# Mutating a nanobody against ribosomal protein bS6

The starting design was a 124-residue nanobody (VHH), modelled lying across the β-sheet and an adjoining helix of small ribosomal subunit protein bS6.

Target sequence: MHQYELMVILDPEIDERTVAPSLDKFLNVVRNDGGTIDNVDIWGRRRLAYEINKKSEGIYAVVQLTATGDTTKELDRQLKLSEAVMRTKVLRADEAIAQVAAAQKRADEKAARKAAAAEKTVTEKVGV

Starting nanobody: EVQLVESGGGLVQPGGSLRLSCAASGFTFSSSHMSWVRQAPGKGLEWIGRISDEGSTDYNPSLKSLVTISRDNSKNTLYLQMNSLRAEDTATYYCAKDRDDFDFGPFVSAMEYWGQGTTVTVSS

Folding the sequences together gives this model.
């Protein structure tokens, strides 16, 4: 299984209070396949970069989840059938997490080499 | 090679303010969209906000009242001003270069390059 981000843009005319329960119903695809829903963040109404269905706003929801690729494809398919859903996007998040970890590791290694070089300089002055 | 180096982190008391900097090199900073992302201990990556190449900003609604993103293209530097800090704002803060497609805005998965991070601790 892999970590994913899902973005859903919903029709701005729906009641915002129905967004969480409606989305949770779709997310059962993930739970039923043994995945997990790690976070659900409903951002509310936001301006769109371009019109979708002649609307300039949408209700944004961002979901972090752990699932198989097949499960995320099925989730995306089900969301796209809903008239309330204007747009969906699913991206793998584990590469971004790994890039962040790798960048931190390179910074730690650079600091360690600098410290070792300083230590070696002191040792050379004493030993030779 | 692309480098993003954050600085300005440290220990700050609750209610305090802090300004983080991100020095950029290896790409055309003035034509790039940039983001700030944070990771609290034991938590996932949380997108804070972005600034377009033209200076337009967009923020995570839960953080909008606490943060301001700015840029100085003459110094190839991105900034994050944080105010009224709380213990829950304790995290490692990352500078990231967005994709050129602004439509992906809130996705941490869509970042092209990441900085090394700078740690902010909010504690009394």
């Amino acid at each position: 299984m892999h970590q994913y981000e899902l973005m859903v843009i919903l029709d701005p005319e729906i009641d915002e209070r129905t967004v969480a329960p409606s989305l949770d119903k779709f997310l059962n695809v993930v739970r039923n396949d043994g995945g997990t829903i790690d976070n659900v963040d409903i951002w509310g109404r936001r301006r769109l970069a371009y019109e979708i269905n002649k609307k300039s706003e949408g209700i944004y929801a961002v979901v972090q989840l752990t699932a198989t690729g097949d499960t995320t494809k099925e989730l995306d398919r089900q969301l796209k059938l809903s008239e309330a859903v204007m747009r969906t996007k699913v991206l793998r998040a584990d590469e971004a997490i790994a890039q962040v970890a790798a960048a931190q590791k390179r910074a730690d290694e650079k600091a360690a080499r600098k410290a070792a070089a300083a230590e070696k300089t002191v040792t050379e002055k004493v030993g030779v | 090679e692309v480098q993003l180096v954050e600085s300005g982190g440290g220990l700050v008391q609750p209610g305090g303010s802090l300004r983080l900097s991100c020095a950029a090199s290896g790409f055309t900073f003035s034509s790039s969209h940039m983001s700030w992302v944070r990771q609290a201990p034991g938590k996932g990556l949380e997108w804070i906000g972005r600034i377009s190449d033209e200076g337009s900003t967009d923020y995570n609604p839960s953080l909008k009242s606490l943060v301001t993103i700015s840029r100085d293209n003459s110094k190839n530097t991105l900034y994050l001003q944080m105010n009224s800090l709380r213990a829950e704002d304790t995290a490692t803060y990352y500078c990231a270069k967005d994709r050129d497609d602004f439509d992906f805005g809130p996705f941490v998965s869509a970042m092209e390059y990441w900085g090394q991070g700078t740690t902010v601790t909010v504690s009394s």

Every structure here was predicted, and every statement about binding was inferred from those structures rather than measured. Residues are numbered sequentially along each chain, not by an antibody scheme.

The binder's CDR3 loop covered the sheet. Its Phe107 rested against target Glu5, Leu6, Met7, Lys89 and Leu91, its Val108 and Ser109 backbones hydrogen-bonded to Glu5, and its Asp103 formed a salt bridge with target Arg87. In CDR2, Asp58 paired with target Arg46. Framework residues gathered around target Trp43 and the helix bearing Val100.

This design was the first baseline, the running best from which each variant was made and against which it was compared.

## p.Tyr59Leu + p.Asp103Thr + p.Val108Leu

By the model, this variant was less likely to bind, and it was dropped. It had no reliable pose. Binder positions 59 and 108 had bonded through their backbones, which leucine also offers, but neutral threonine could not replace Asp103's salt bridge to target Arg87, a plausible cost.

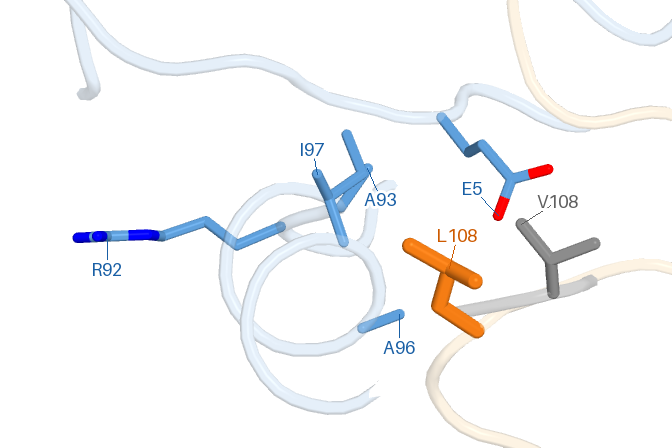
p.Val108Leu overlaid on the baseline pose near target Glu5 and Ala93, with the old side chain gray, the new orange and target residues blue. Only one of the repeated predictions is pictured each time, with dashes for its possible hydrogen bonds; the text follows the consensus of the predictions, so the two can differ.

## p.Asp58Gln + p.Phe104Trp + p.Val108Met

The model rated this combination less likely to bind and could not place it with confidence. Glutamine removed the charge facing target Arg46, tryptophan enlarged the ring beside target Lys89, and methionine lengthened binder residue 108. Either lost attraction or added bulk may have mattered.

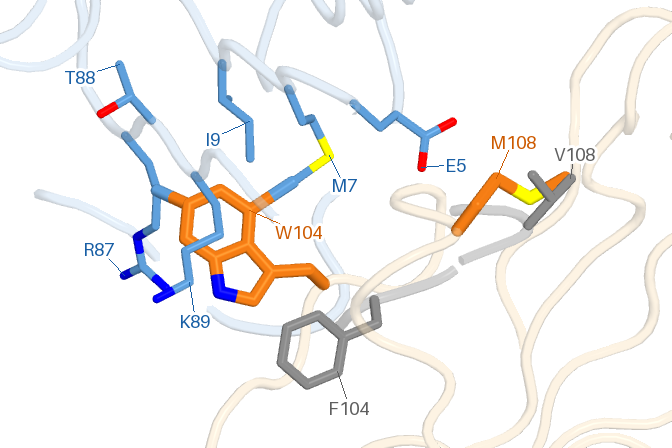
p.Phe104Trp + p.Val108Met with target Glu5, Met7, Arg87 and Lys89.

## p.Ser52Asp + p.Arg99Ser + p.Ala110Gly

Binding was predicted to be less likely, and the pose was uncertain. Binder Ser52 in CDR2 and Arg99 in CDR3 had made no consistent target contact, and Ala110 had only grazed target Leu91, so the contacts did not explain the result.

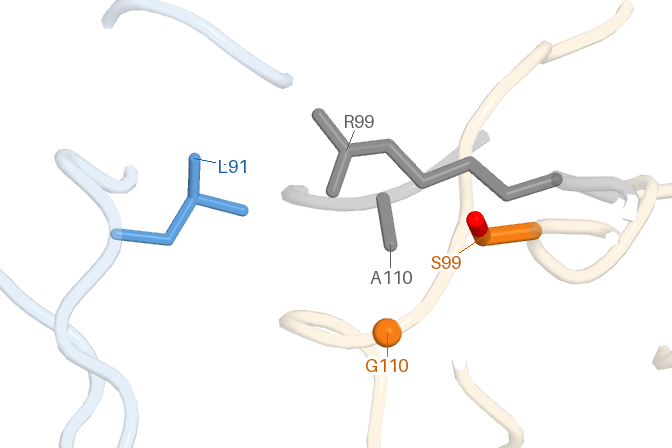
p.Arg99Ser + p.Ala110Gly with target Leu91.

## p.Asp103Met + p.Ser109Val + p.Glu112Thr

These CDR3 mutations made binding less likely in the model, with no dependable pose. Methionine gave up the salt bridge to target Arg87, and valine replaced the hydroxyl bonded to target Glu5 with branched bulk. Binder Glu112 had been peripheral, making the other mutations likelier causes.

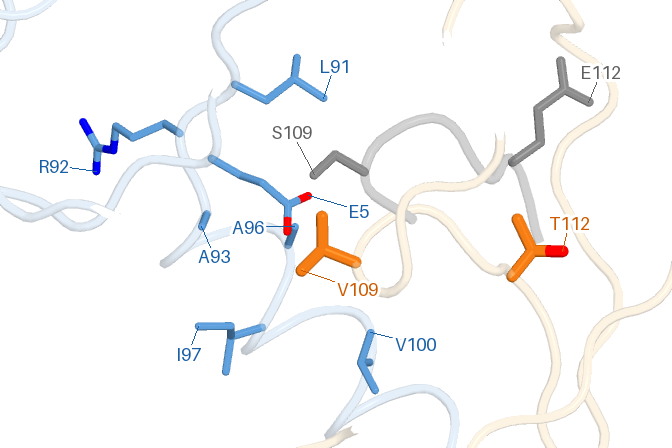
p.Ser109Val + p.Glu112Thr near target Glu5, Leu91, Ala93 and Val100.

## p.Asp58Asn + p.Phe107Tyr + p.Ser109His

This variant was computed to be less likely to bind, and its placement was unresolved. Asparagine removed the charge paired with target Arg46. Tyrosine added a hydroxyl to a ring that had lain on target Met7 and Leu91, and histidine may have been too large for the serine's space.

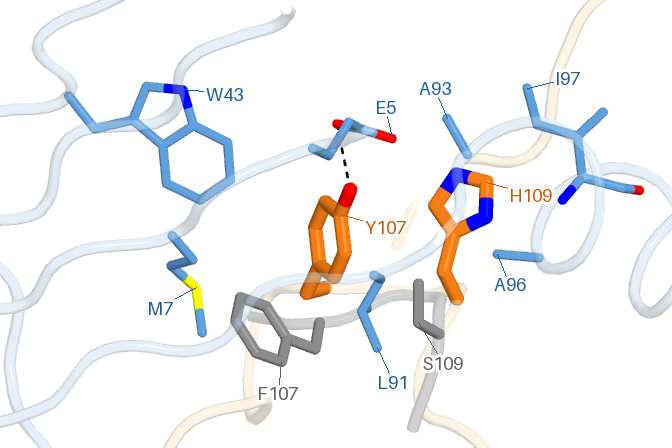
p.Phe107Tyr + p.Ser109His beside target Glu5, Met7 and Leu91.

## p.Tyr59Val + p.Ser109Arg + p.Met111Val

The predicted likelihood of binding fell, leaving the starting design as the baseline. No trustworthy pose emerged. Arginine at binder position 109 could in principle pair with target Glu5, but the backbone had already lain against that residue, perhaps leaving little room for a long side chain.

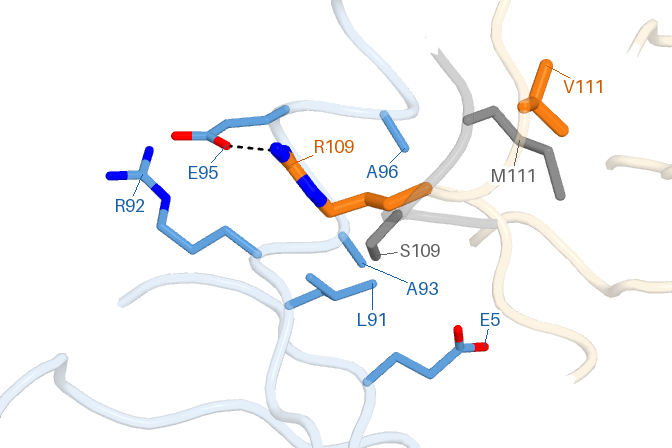
p.Ser109Arg + p.Met111Val near target Glu5, Leu91 and Ala93.

## p.Phe107Met + p.Val108Ile + p.Ser109Ala

By the model, this variant was more likely to bind, and it became the baseline. Binder Met107 lost the ring's contact with target Leu6 but still spanned Glu5, Met7, Lys89 and Leu91. Binder Ile108 and Ala109 kept their backbone hydrogen bonds to Glu5. Alanine gave up serine's side-chain bond, yet stayed against Leu91 and gained target Ala93.

A flexible chain followed by compact nonpolar packing may have suited this surface, although no single mutation could be credited.

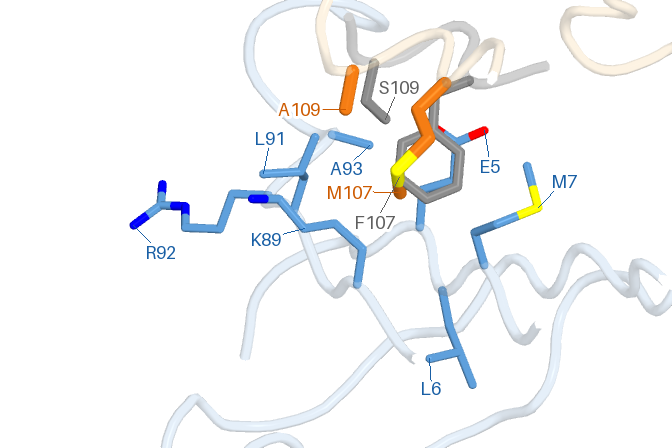
p.Phe107Met + p.Ser109Ala with target Glu5, Met7, Lys89, Leu91 and Ala93.

## p.Gly105Pro + p.Met107Leu + p.Ala109Ser

The model judged this variant less likely to bind, so the baseline stood. Binder Pro105 gained packing against target Met7, Ile9, Tyr60 and Val62, Asp103 gained a backbone hydrogen bond to Tyr60, and Ser109 recovered its side-chain bond to target Glu5. However, binder Leu107 and Phe104 no longer touched target Lys89, a loss that may have outweighed the gains.

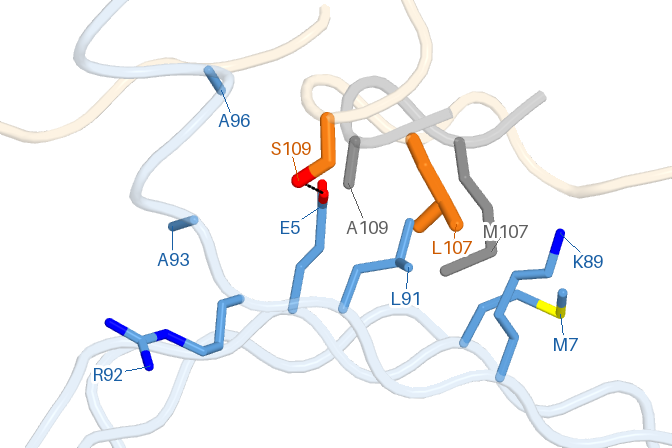
p.Met107Leu + p.Ala109Ser with target Glu5, Met7, Lys89 and Leu91.

## p.Asp58Ile + p.Met107Arg + p.Ala110Met

Binding became far less likely by the model, which found no convincing pose. Isoleucine could not form the salt bridge to target Arg46. Arginine brought a positive charge to a position that had touched target Met7, Leu91 and the like-charged Lys89, probably a poor match.

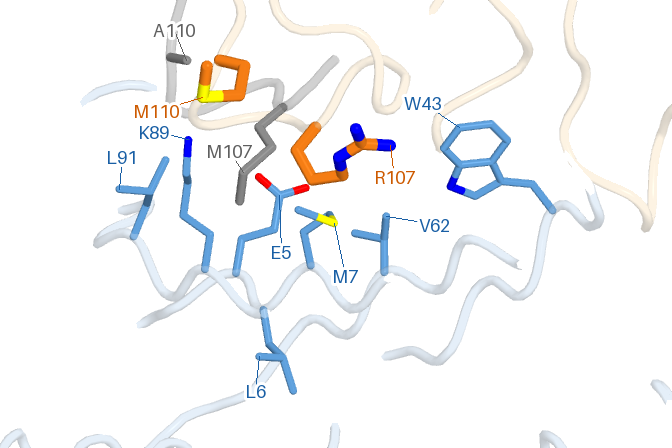
p.Met107Arg + p.Ala110Met near target Met7, Lys89 and Leu91.

## p.Tyr59Gly + p.Phe102Tyr + p.Met107Ile

Predicted to be less likely to bind, this variant was set aside. Binder Gly59 preserved the backbone bond to target Arg46, and Tyr102 made no lasting contact. Ile107 touched target Glu5 and Met7 but not Lys89 or Leu91, while binder Phe104 left target Arg87. The shorter, β-branched isoleucine appeared to lack methionine's reach.

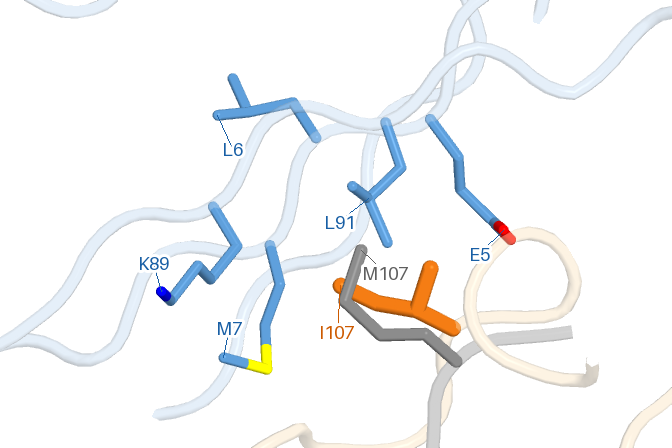
p.Met107Ile with target Glu5, Met7, Lys89 and Leu91.

## p.Glu54Gly + p.Gly105Pro + p.Pro106Gly

The model found this variant far more likely to bind, and all its mutations entered the baseline. The CDR3 proline effectively moved back one position. Binder Pro105 now lay against target Tyr60, while Gly106 only brushed target Glu5 and Trp43, giving up the old proline's packing on Trp43. Binder Ile108 gained packing against Glu5.

Proline restricts the backbone and glycine permits unusual angles, so reversing their order may have seated the loop better. Position 54 in CDR2 had no steady contact before or after, although removing its charge could also have contributed.

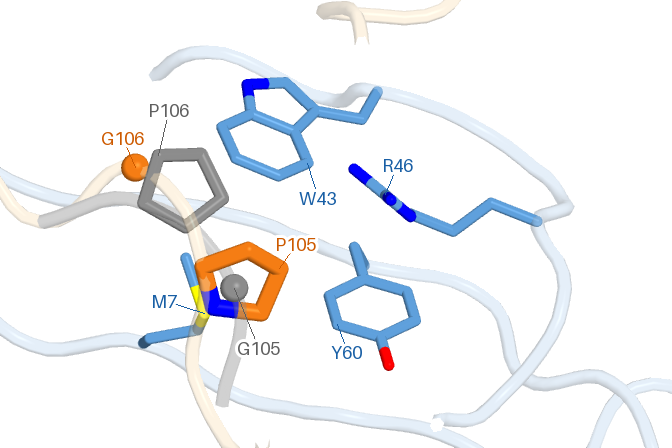
p.Gly105Pro + p.Pro106Gly with target Met7, Trp43, Arg46 and Tyr60.

## p.Gly106Pro + p.Met107Phe + p.Ala109Ser

Restoring these starting residues made predicted binding far less likely. Binder Ser109 added hydrogen bonds to target Glu5 and the Arg92 backbone, but Pro106 made no stable contact. Phe107 missed target Lys89, and the baseline's salt bridge from binder Asp101 to Lys89 disappeared. Consecutive prolines may have stiffened the loop in an unsuitable shape.

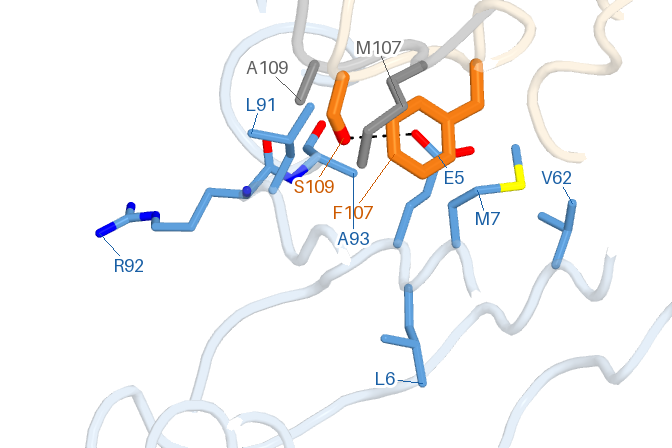
p.Met107Phe + p.Ala109Ser beside target Glu5, Met7, Leu91 and Arg92.

## p.Asp101Gln + p.Phe104Glu + p.Pro105Glu

This variant was far less likely to bind, by the model, and could not be positioned reliably. Glutamine removed the charge paired with target Lys89. In the baseline, binder Phe104 had nestled among target Met7, Ile9, Arg87, Thr88 and Lys89, and Pro105 against Tyr60. Glutamates are costly to bury and probably could not replace that packing, despite the positive charges nearby.

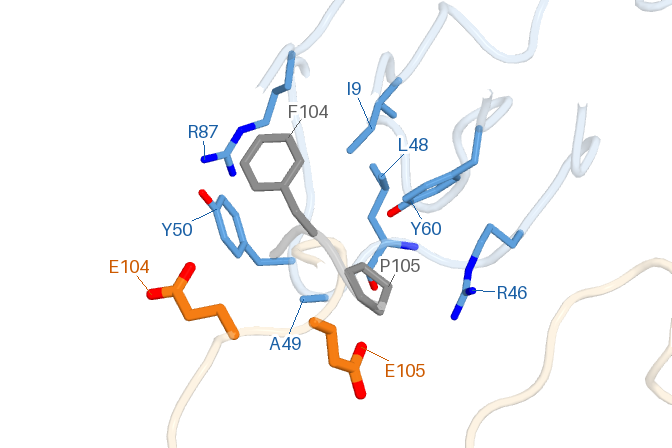
p.Phe104Glu + p.Pro105Glu overlaid on the baseline pose near target Ile9, Tyr60 and Arg87.

## p.Asp58Trp + p.Met107Val + p.Glu112Ser

The modelled likelihood of binding dropped sharply. Binder Trp58 exchanged a salt bridge for packing against target Arg46 and Tyr60, Val107 fell short of target Lys89 and Leu91, and Ser112 had no regular partner. Although binder Phe102 picked up Leu91, Asp101 and Asp103 lost their salt bridges, and Asp103 left target Tyr50. The new aromatic contacts apparently did not compensate.

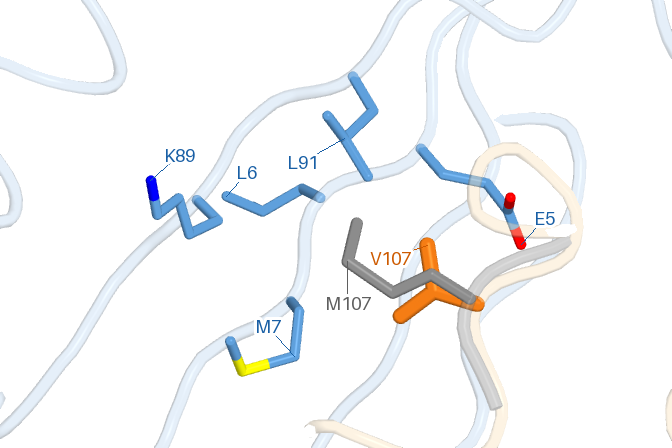
p.Met107Val with target Glu5, Met7, Lys89 and Leu91.

## p.Phe104Tyr + p.Pro105Ala + p.Gly106Asn

With these mutations, the model considered binding far less likely. Binder Tyr104 touched target Lys89 and Leu91 but left Met7, Ile9, Arg87 and Thr88. Ala105 lost target Tyr60, while Asn106 gained target Trp43 and Val62. Binder Asp101 also lost its salt bridge and Asp103 its packing on target Tyr50, suggesting a wider rearrangement of the loop.

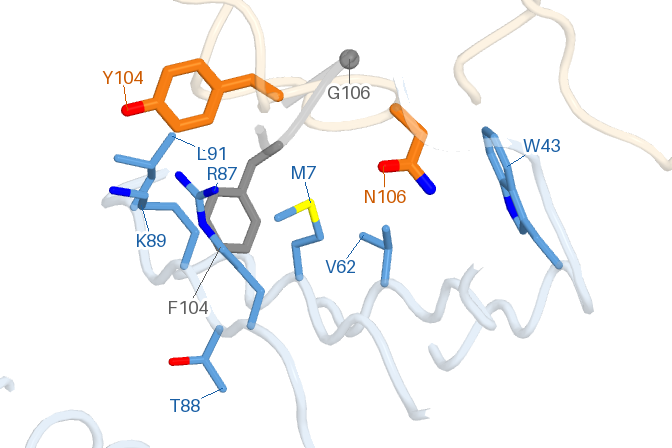
p.Phe104Tyr + p.Gly106Asn with target Met7, Trp43, Val62 and Lys89.

## p.Gly106Glu + p.Ala109Tyr + p.Tyr113Leu

The variant was predicted to be far less likely to bind and had no well-defined pose. Glutamate reduced backbone freedom and added a negative charge where glycine had approached target Glu5. Tyrosine was probably too bulky for alanine's place against target Leu91 and Ala93. Binder Tyr113 had only skimmed target Gln99.

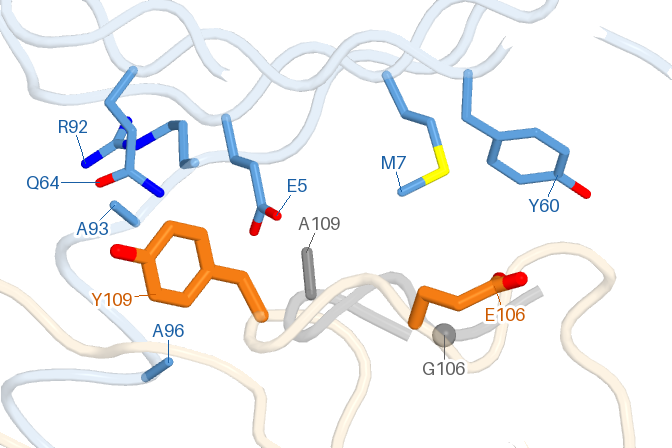
p.Gly106Glu + p.Ala109Tyr near target Glu5, Met7 and Ala93.

## p.Tyr59Phe + p.Asp103Tyr + p.Met107Gly

By the model, binding was far less likely, and the baseline was kept. Binder Phe59 made a backbone bond to target Arg46. Tyr103 traded the Arg87 salt bridge for packing against target Ile9, Tyr50 and Ile52, while Gly107 surrendered nearly all of methionine's contact.

Binder Phe102 gained target Met7 and Lys89, but Asp101 lost its salt bridge and Ile108 its packing on target Glu5. Added aromatic contact again seemed a poor substitute for charge pairing and a filled central position.

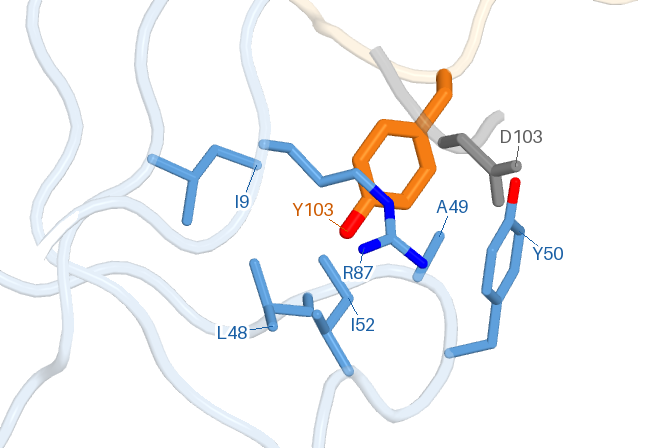
p.Asp103Tyr with target Ile9, Tyr50, Ile52 and Arg87.

## The final design and what the target favored

The best design carried p.Glu54Gly + p.Gly105Pro + p.Pro106Gly + p.Phe107Met + p.Val108Ile + p.Ser109Ala. By the model, it was far more likely to bind than the starting design, although its interface was predicted with only moderate confidence.

Final nanobody: EVQLVESGGGLVQPGGSLRLSCAASGFTFSSSHMSWVRQAPGKGLEWIGRISDGGSTDYNPSLKSLVTISRDNSKNTLYLQMNSLRAEDTATYYCAKDRDDFDFPGMIAAMEYWGQGTTVTVSS

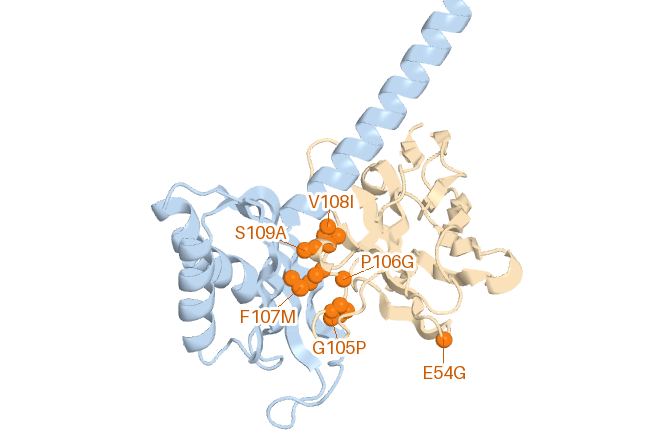
The final complex, with the target pale blue, the binder pale orange and side chains that differ from the start as orange spheres.

Because mutations always came in groups, the preference at each position remained an inference. In the binder's CDR3, the predictions favored nonpolar cover for the target's sheet: Phe104 against Met7 and Ile9, Pro105 against Tyr60 with a flexible Gly106 after it, and a long, unbranched Met107 reaching Lys89 and Leu91. Ile108 and a small Ala109 held target Glu5 through their backbones.

Around this core, the predictions favored acidic side chains at binder positions 58, 101 and 103, facing target Arg46, Lys89 and Arg87 respectively. The framework, never varied, supplied Trp47, Asn60 and Pro61 against target Trp43, and Leu45, Tyr94 and Trp114 against target Val100. It also left binder Glu46 near the like-charged target Asp41.

The predictions disfavored variants that removed those salt bridges, put charges at positions 104 to 107, placed prolines at both 105 and 106, shortened or branched residue 107, or enlarged residue 109. New contacts elsewhere did not rescue any variant in which residue 107 lost touch with target Lys89.